Scientist: The target is a DUF1292 domain-containing protein from Eubacteriales: MTEREIMAFKDESGEKVDFEVVAKLKVESKDYMILAPLDGNEEDAFAFRVDIENGKPVYNFVEDEKEFEKVQNQYKAYTEKE

The starting binder is this nanobody, numbered sequentially along its chain: QVQLVESGGGLVQAGGSLRLSCTASGRTSNIKAMAWFRQAPGKERDRVSAILLIGGATWYHDSVKGRFTISRDNAKNTVYLQMNSLKPEDTAVYYCAAIEIVSFRGGGQKTYWGQGTQVTVSS

A model of the two together, with the target as the first chain:
């Protein structure tokens, strides 16, 4: 049985929106999560960097093109190893 | 291929409010998120808020949570940033960004930036 790890965000109305955590990666000593919509295509996945602020995890959307490319390359390598 | 037009900046007293708008035009079909950033003089560009256009998930930097609200109108390809309880430290040029993701596995990510709109909060 494959267990799905779910992570919740809130939409602009305050309602819960769930994402599947499809991968957890480390790139250049930084932690990342790859999140995909539950009802969507994995190709619509987003990368979030996990940072620690005030002792708590903060999930930062990866918007930088070079940072995204590094995360994407790590994810491709991860999936090719199975 | 994607143009962003920001509006709504200006000068306001501390405690006041402003509403920023950003409209995307052009080839917008692969825009998956829109975001607001800000840059104060002498500082790095900082994240403010983001909204994922599929599902509507929102994110806020802790320094603005509870005071700023991001929202969207997908029919107009427009996002808004409602800024309440403004403080002098909110003074910055605010930039809209649109994030295009063609395919996470094979394509790439392209970020389009607006020209910025000045927000000045006087004490």
């Amino acid at each position: 049985m494959t267990e799905r790890e779910i992570m919740a965000f809130k939409d602009e109305s305050g309602e819960k929106v769930d994402f599947e955590v499809v991968a957890k990666l480390k790139v250049e000593s930084k932690d990342y999560m790859i999140l995909a919509p539950l009802d969507g295509n994995e190709e619509d996945a987003f990368a979030f960097r996990v940072d620690i602020e005030n002792g708590k995890p903060v999930y930062n959307f990866v918007e930088d093109e070079k940072e995204f490319e590094k995360v994407q390359n790590q994810y491709k390598a991860y999936t090719e190893k199975e | 291929q994607v143009q962003l037009v920001e509006s709504g900046g200006g000068l306001v007293q501390a405690g006041g409010s402003l509403r920023l708008s950003c409209t995307a035009s052009g080839r917008t079909s692969n825009i998956k998120a829109m975001a607001w950033f800000r840059q104060a003089p002498g500082k790095e560009r900082d994240r403010v808020s983001a909204i994922l256009l599929i599902g509507g998930a929102t994110w806020y930097h802790d320094s603005v949570k509870g005071r700023f609200t991001i929202s969207r109108d997908n029919a107009k390809n427009t996002v808004y940033l409602q800024m309440n309880s403004l403080k002098p430290e909110d003074t910055a040029v605010y930039y809209c960004a649109a994030i295009e993701i063609v395919s996470f596995r094979g394509g790439g990510q392209k970020t389009y930036w607006g020209q910025g709109t000045q927000v000045t909060v006087s004490s």

Where do they meet?

Colleague: The site spans the target's strands, which bear F9, F19, F46 and F61, a helix bearing F68, Q72 and Y75, and acidic loops. Every structure, and every gain, loss or tie, is a computed estimate rather than a measurement.

Scientist: What happens with S103Y and F104I in CDR3?

Colleague: Predicted binding is weaker, so the start remains the working design. The binder's Y103 lies against the target's E42 and E43 but loses serine's hydrogen bond to E43. I104 still meets the target's I34, A45, F68 and Y75, yet loses a backbone bond to E43. Either loss could matter.

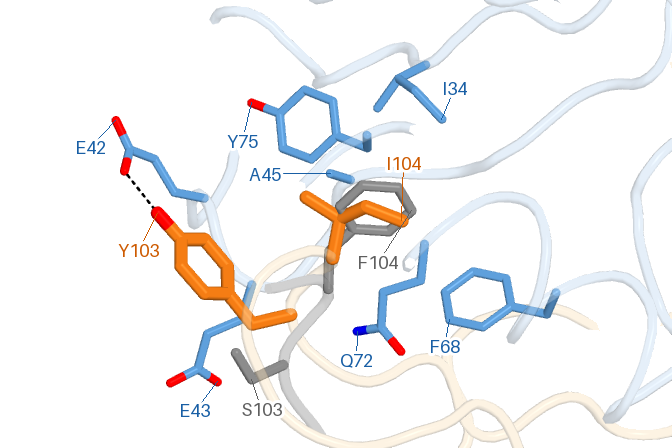
F104I and S103Y near the target's E43, F68 and Y75, with old side chains gray, new ones orange and target residues blue. Each close-up shows one of several predicted models, with close polar atoms joined by dashes; the discussion ignores those that don't recur across predictions.

Scientist: And G55N in CDR2 with G106T in CDR3?

Colleague: Predicted affinity rises, and this mutant becomes the working design. N55 rests on the target's V17, which glycine only grazed, and the binder's I54 gains the target's F46. T106, like glycine, makes little contact, so the added CDR2 packing is the likelier explanation.

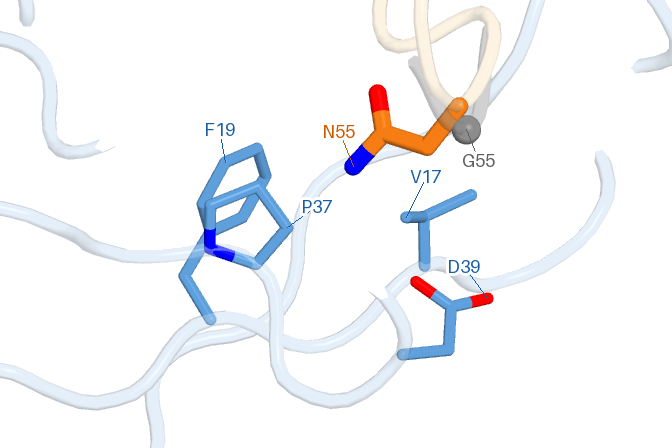
G55N beside the target's V17, F19 and P37.

Scientist: What about A33Q in CDR1, with I54L, A57W and G107V?

Colleague: By the model, it is less likely to bind. W57 spreads from the target's F19 onto F9, V17 and F48, but L54 gives up D44 and F46. Q33 keeps the target's F61, now with a polar group beside the ring, and V107 keeps a backbone bond to Q72. The tryptophan's extra reach apparently doesn't rescue the combination.

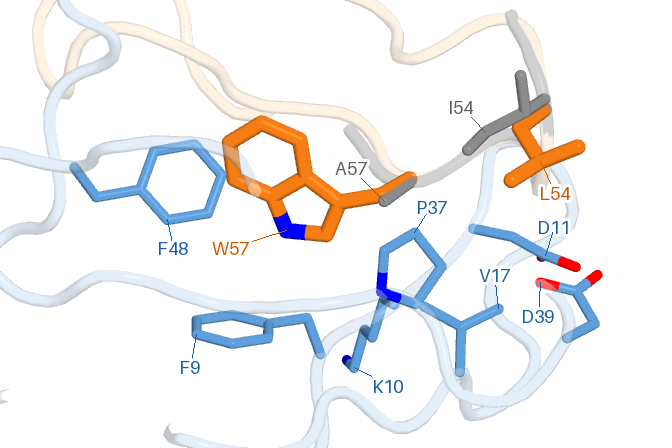
A57W and I54L with the target's F9, V17, P37 and F48.

Scientist: Suppose we take L52G in CDR2 with F104H.

Colleague: Predicted binding is far weaker, with no reliable placement of the binder. L52 normally covers the target's F19, F46 and F61, while F104 sits among I34, A45, F68 and Y75. Removing one side chain and making the other polar probably undermines both hydrophobic anchors.

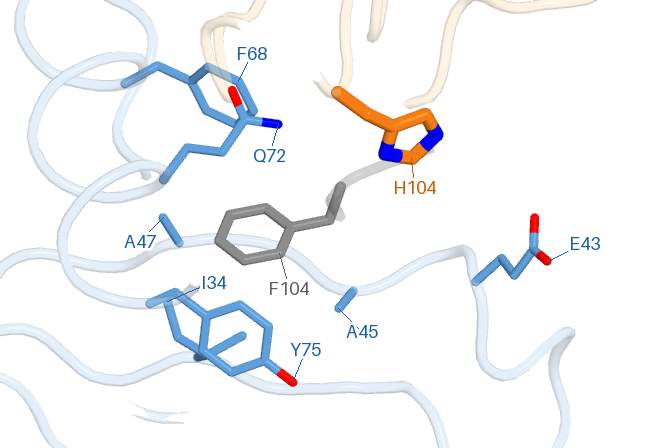
F104H, laid onto the earlier design's pose, near the target's I34, F68 and Y75.

Scientist: How do N55Y and G107N fare?

Colleague: Predicted affinity is essentially unchanged, and neither is kept. Y55 trades the target's V17 for F19 and P37, and N107 retains the backbone bond to Q72. Packing on the target's F61 is redistributed while the binder's I54 loses F46, so gains and losses may cancel.

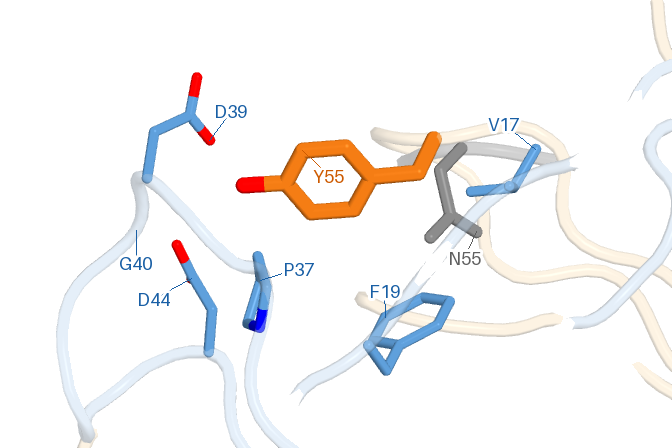
N55Y near the target's V17, F19 and P37.

Scientist: And G56N in CDR2 with K110H in CDR3?

Colleague: The mutant is about as likely to bind, by the model, so the working design stands. H110 hydrogen-bonds to the target's E65, which lysine scarcely reached. However, N56 loses glycine's backbone bond to the target's E12, and the binder's R72 exchanges its salt bridge there for a backbone bond. It looks like an even trade.

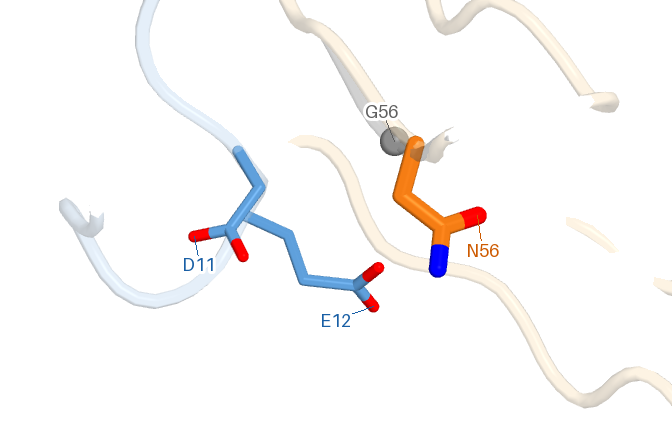
G56N beside the target's D11 and E12.

Scientist: What do N55L and Q109L do?

Colleague: Predicted binding is much stronger, and both carry forward. L55 moves from the target's V17 to F19 and P37. In CDR3, L109 gives up a hydrogen bond to the target's V62 backbone, keeps F68 and adds packing along E63 and E65. The binder's A35 and F37 also reach the target's F61. Leucine plausibly suits these ring-lined surfaces, though Y55 finds the same partners without a gain, so contacts alone cannot divide the credit.

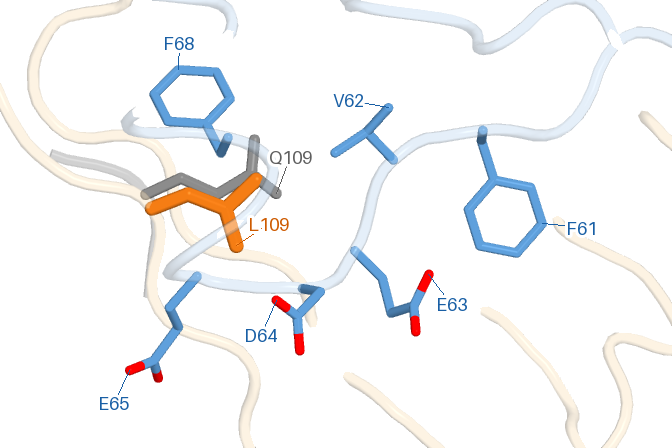
Q109L with the target's V62, E63, E65 and F68.

Scientist: What about L52I and A57L, both in CDR2?

Colleague: Predicted affinity falls sharply. I52 keeps the target's F46 but swaps F19 for F48, and L57 adds F48 to alanine's F9 and F19. The binder's A35 and F37 lose the target's F61. Extra bulk and altered branching may shift how the nanobody sits.

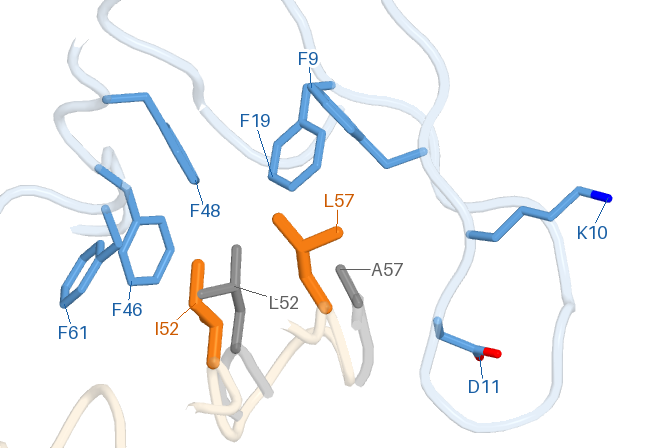
A57L and L52I among the target's F9, F19, F46 and F48.

Scientist: And L52I paired with L55V?

Colleague: Here predicted binding is weaker. I52 retains the target's F19 and F46, and V55 adds V17 to F19 and P37, so local contacts don't explain it. The binder's A35 and F37 again leave the target's F61, perhaps because branching near the backbone repositions the loop.

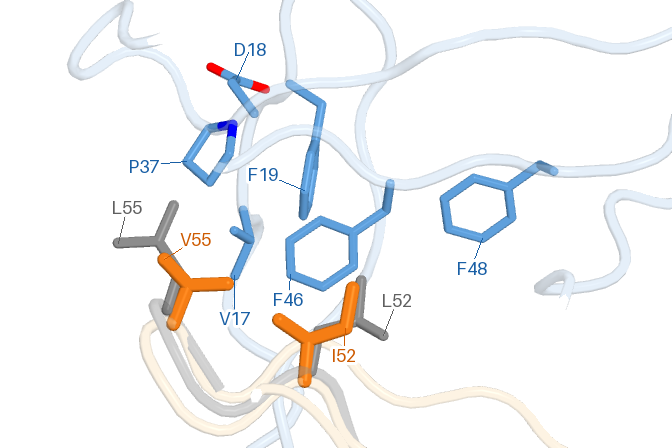
L55V and L52I near the target's V17, F19, P37 and F46.

Scientist: How about L55G, T58I, I101L and L109Q together?

Colleague: The model makes this far less likely to bind. G55 abandons the target's F19 and P37, and Q109 trades packing on E63 and E65 for the V62 bond. In CDR2, I58 keeps its backbone pairing with the target's K10 but lacks threonine's hydroxyl for an additional bond. L101 in CDR3 gains the target's F68, evidently too little compensation.

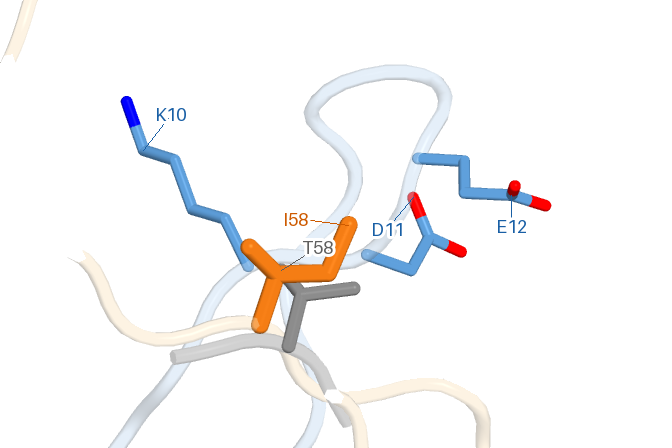
T58I beside the target's K10, D11 and E12.

Scientist: What comes of A57M, S103R, R105N and G107R?

Colleague: Predicted affinity drops steeply. M57 adds the target's F48 and R107 keeps the Q72 bond, but R103 loses serine's bond to E43. N105 rests on the target's Y75, surrendering arginine's salt bridge to E42 and bonds to Q72 and T79. Positive charge near this acidic loop seems to need the proper placement.

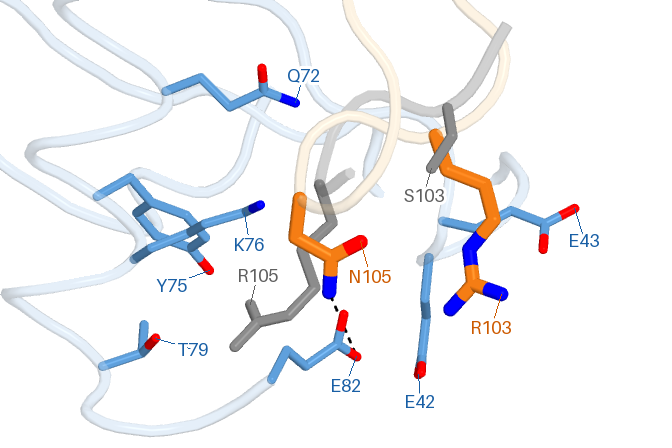
R105N and S103R near the target's E42, E43, Y75 and T79.

Scientist: And G107T with G108R, neighbors in CDR3?

Colleague: That leaves predicted binding much weaker. T107 preserves the backbone bond to the target's Q72, and R108, like glycine, only brushes the helix near F68. The binder's S103 loses its bond to the target's E43, and A35 and F37 lose F61. Replacing both glycines may restrict a bend the loop needs.

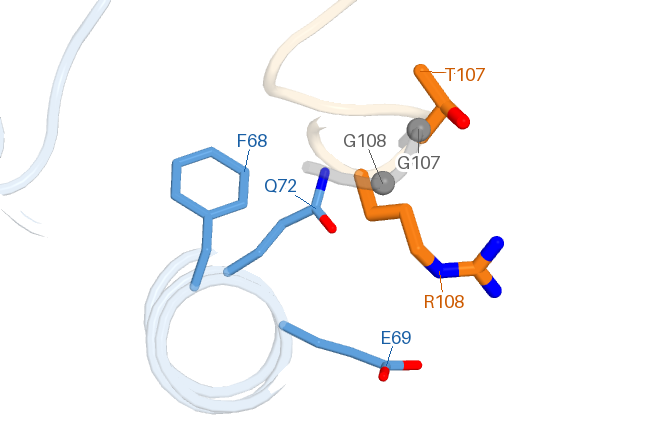
G107T and G108R beside the target's F68, E69 and Q72.

Scientist: What about A33I, I54P, S103Q and G107S?

Colleague: By the model, this is more likely to bind, and it becomes the working design. I33 bridges the target's F46 and F61, where alanine reached only F46. P54 stays on the target's D44 and may stiffen CDR2, while S107 keeps the Q72 bond. Q103 loses the bond to the target's E43, and the binder's G56 loses its bond to E12. Better hydrophobic filling may outweigh these losses, though no substitution is isolated.

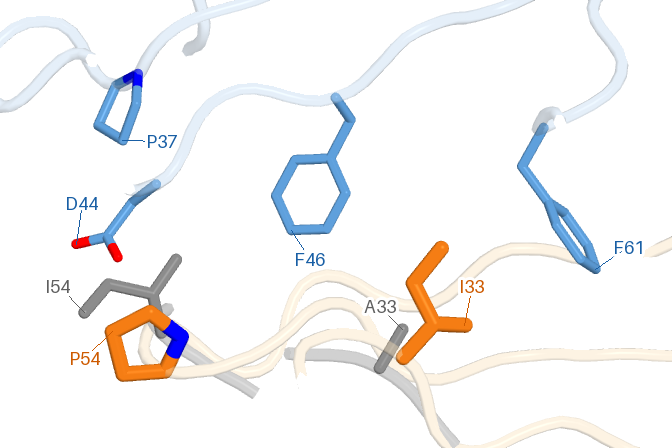
I54P and A33I with the target's P37, D44, F46 and F61.

Scientist: How do P54K and F104L compare?

Colleague: Predicted affinity falls a long way. K54 forms a salt bridge with the target's D44, but L104 loses phenylalanine's contacts with E43, A45 and F46, and the binder's I33 leaves F46 and F61. Leucine may fill this pocket less well than a broad, flat ring.

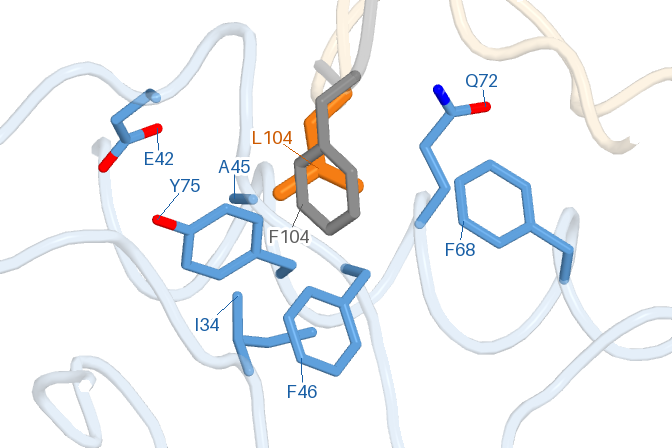
F104L among the target's I34, A45, F46, F68 and Y75.

Scientist: And I51V in CDR2 with F104E?

Colleague: It is much less likely to bind, according to the model. Neither new residue holds a stable contact, though I51 hardly reached the target's E12 anyway. The binder's R105 and S107 also lose their bonds to the target's T79 and Q72. A negative charge probably cannot settle into a hydrophobic pocket bordered by acids.

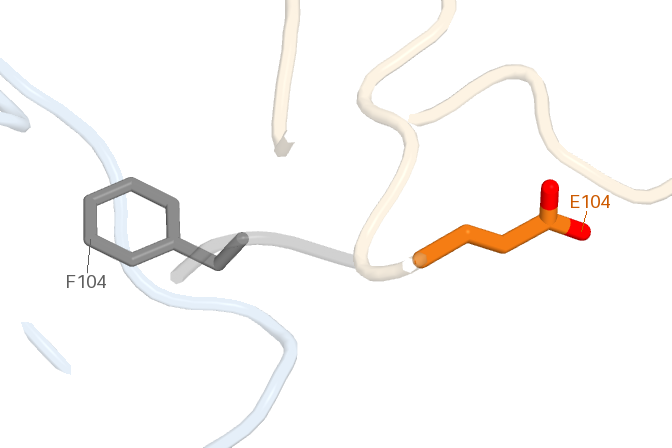
F104E, with the old binder laid onto the new pose and no target residue near enough to draw.

Scientist: What happens with L53P, P54R and A57L in CDR2, plus F104L?

Colleague: Predicted binding is far weaker. P53 loses leucine's faint contact with the target's F46, R54 forms a salt bridge with D44, and L57 adds D11. L104 again lets go of the target's E43 and F46, and the binder's A35 and F37 leave F61. Once more, a new salt bridge seems unable to offset lost packing.

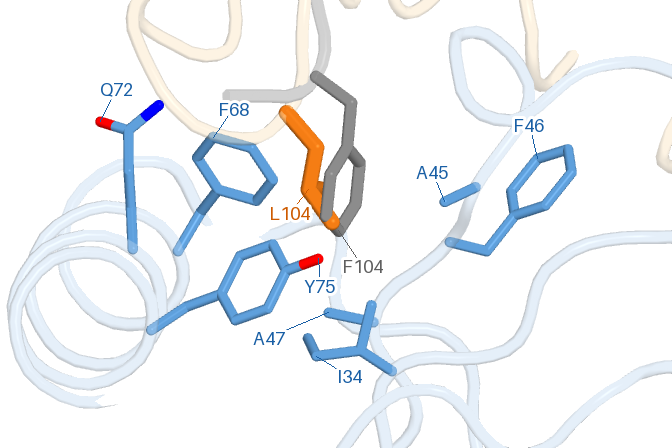
F104L with the target's I34, F46, F68 and Y75.

Scientist: Which design comes out best overall?

Colleague: The one carrying A33I, I54P, G55L, S103Q, G106T, G107S and Q109L. Its modelled interface is confident, and predicted binding is far stronger than at the start: QVQLVESGGGLVQAGGSLRLSCTASGRTSNIKIMAWFRQAPGKERDRVSAILLPLGATWYHDSVKGRFTISRDNAKNTVYLQMNSLKPEDTAVYYCAAIEIVQFRTSGLKTYWGQGTQVTVSS

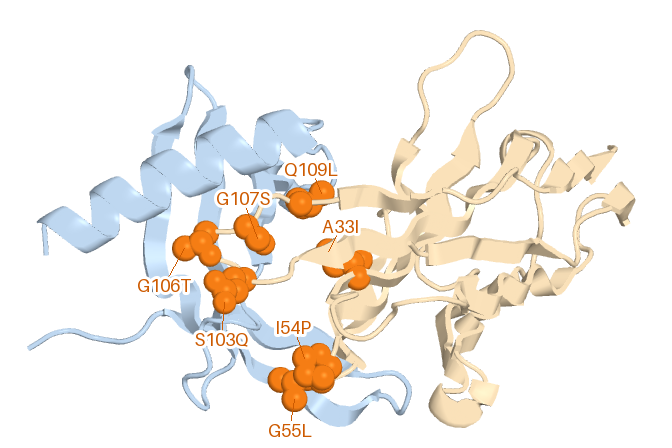
The final complex, with the target pale blue, the binder pale orange and side chains that differ from the start as orange spheres.

Scientist: So what does this target want from a binder?

Colleague: The predictions favor well-fitted hydrophobic side chains. The binder's F104 fills the pocket between the target's I34, F68 and Y75. Its I33 and L52 cover the target's F46, L55 meets V17 and P37, and L109 lies on F68, with A35 and F37 against F61. Around these, the favored design keeps alanine at 57, T58 bonded to the target's K10, and R105 paired with E42.

They argue against replacing F104 or L52, enlarging A57, changing both 107 and 108 to bulky residues, or giving up packing for a salt bridge. Since substitutions always come in groups, those cautions are inferences about each position.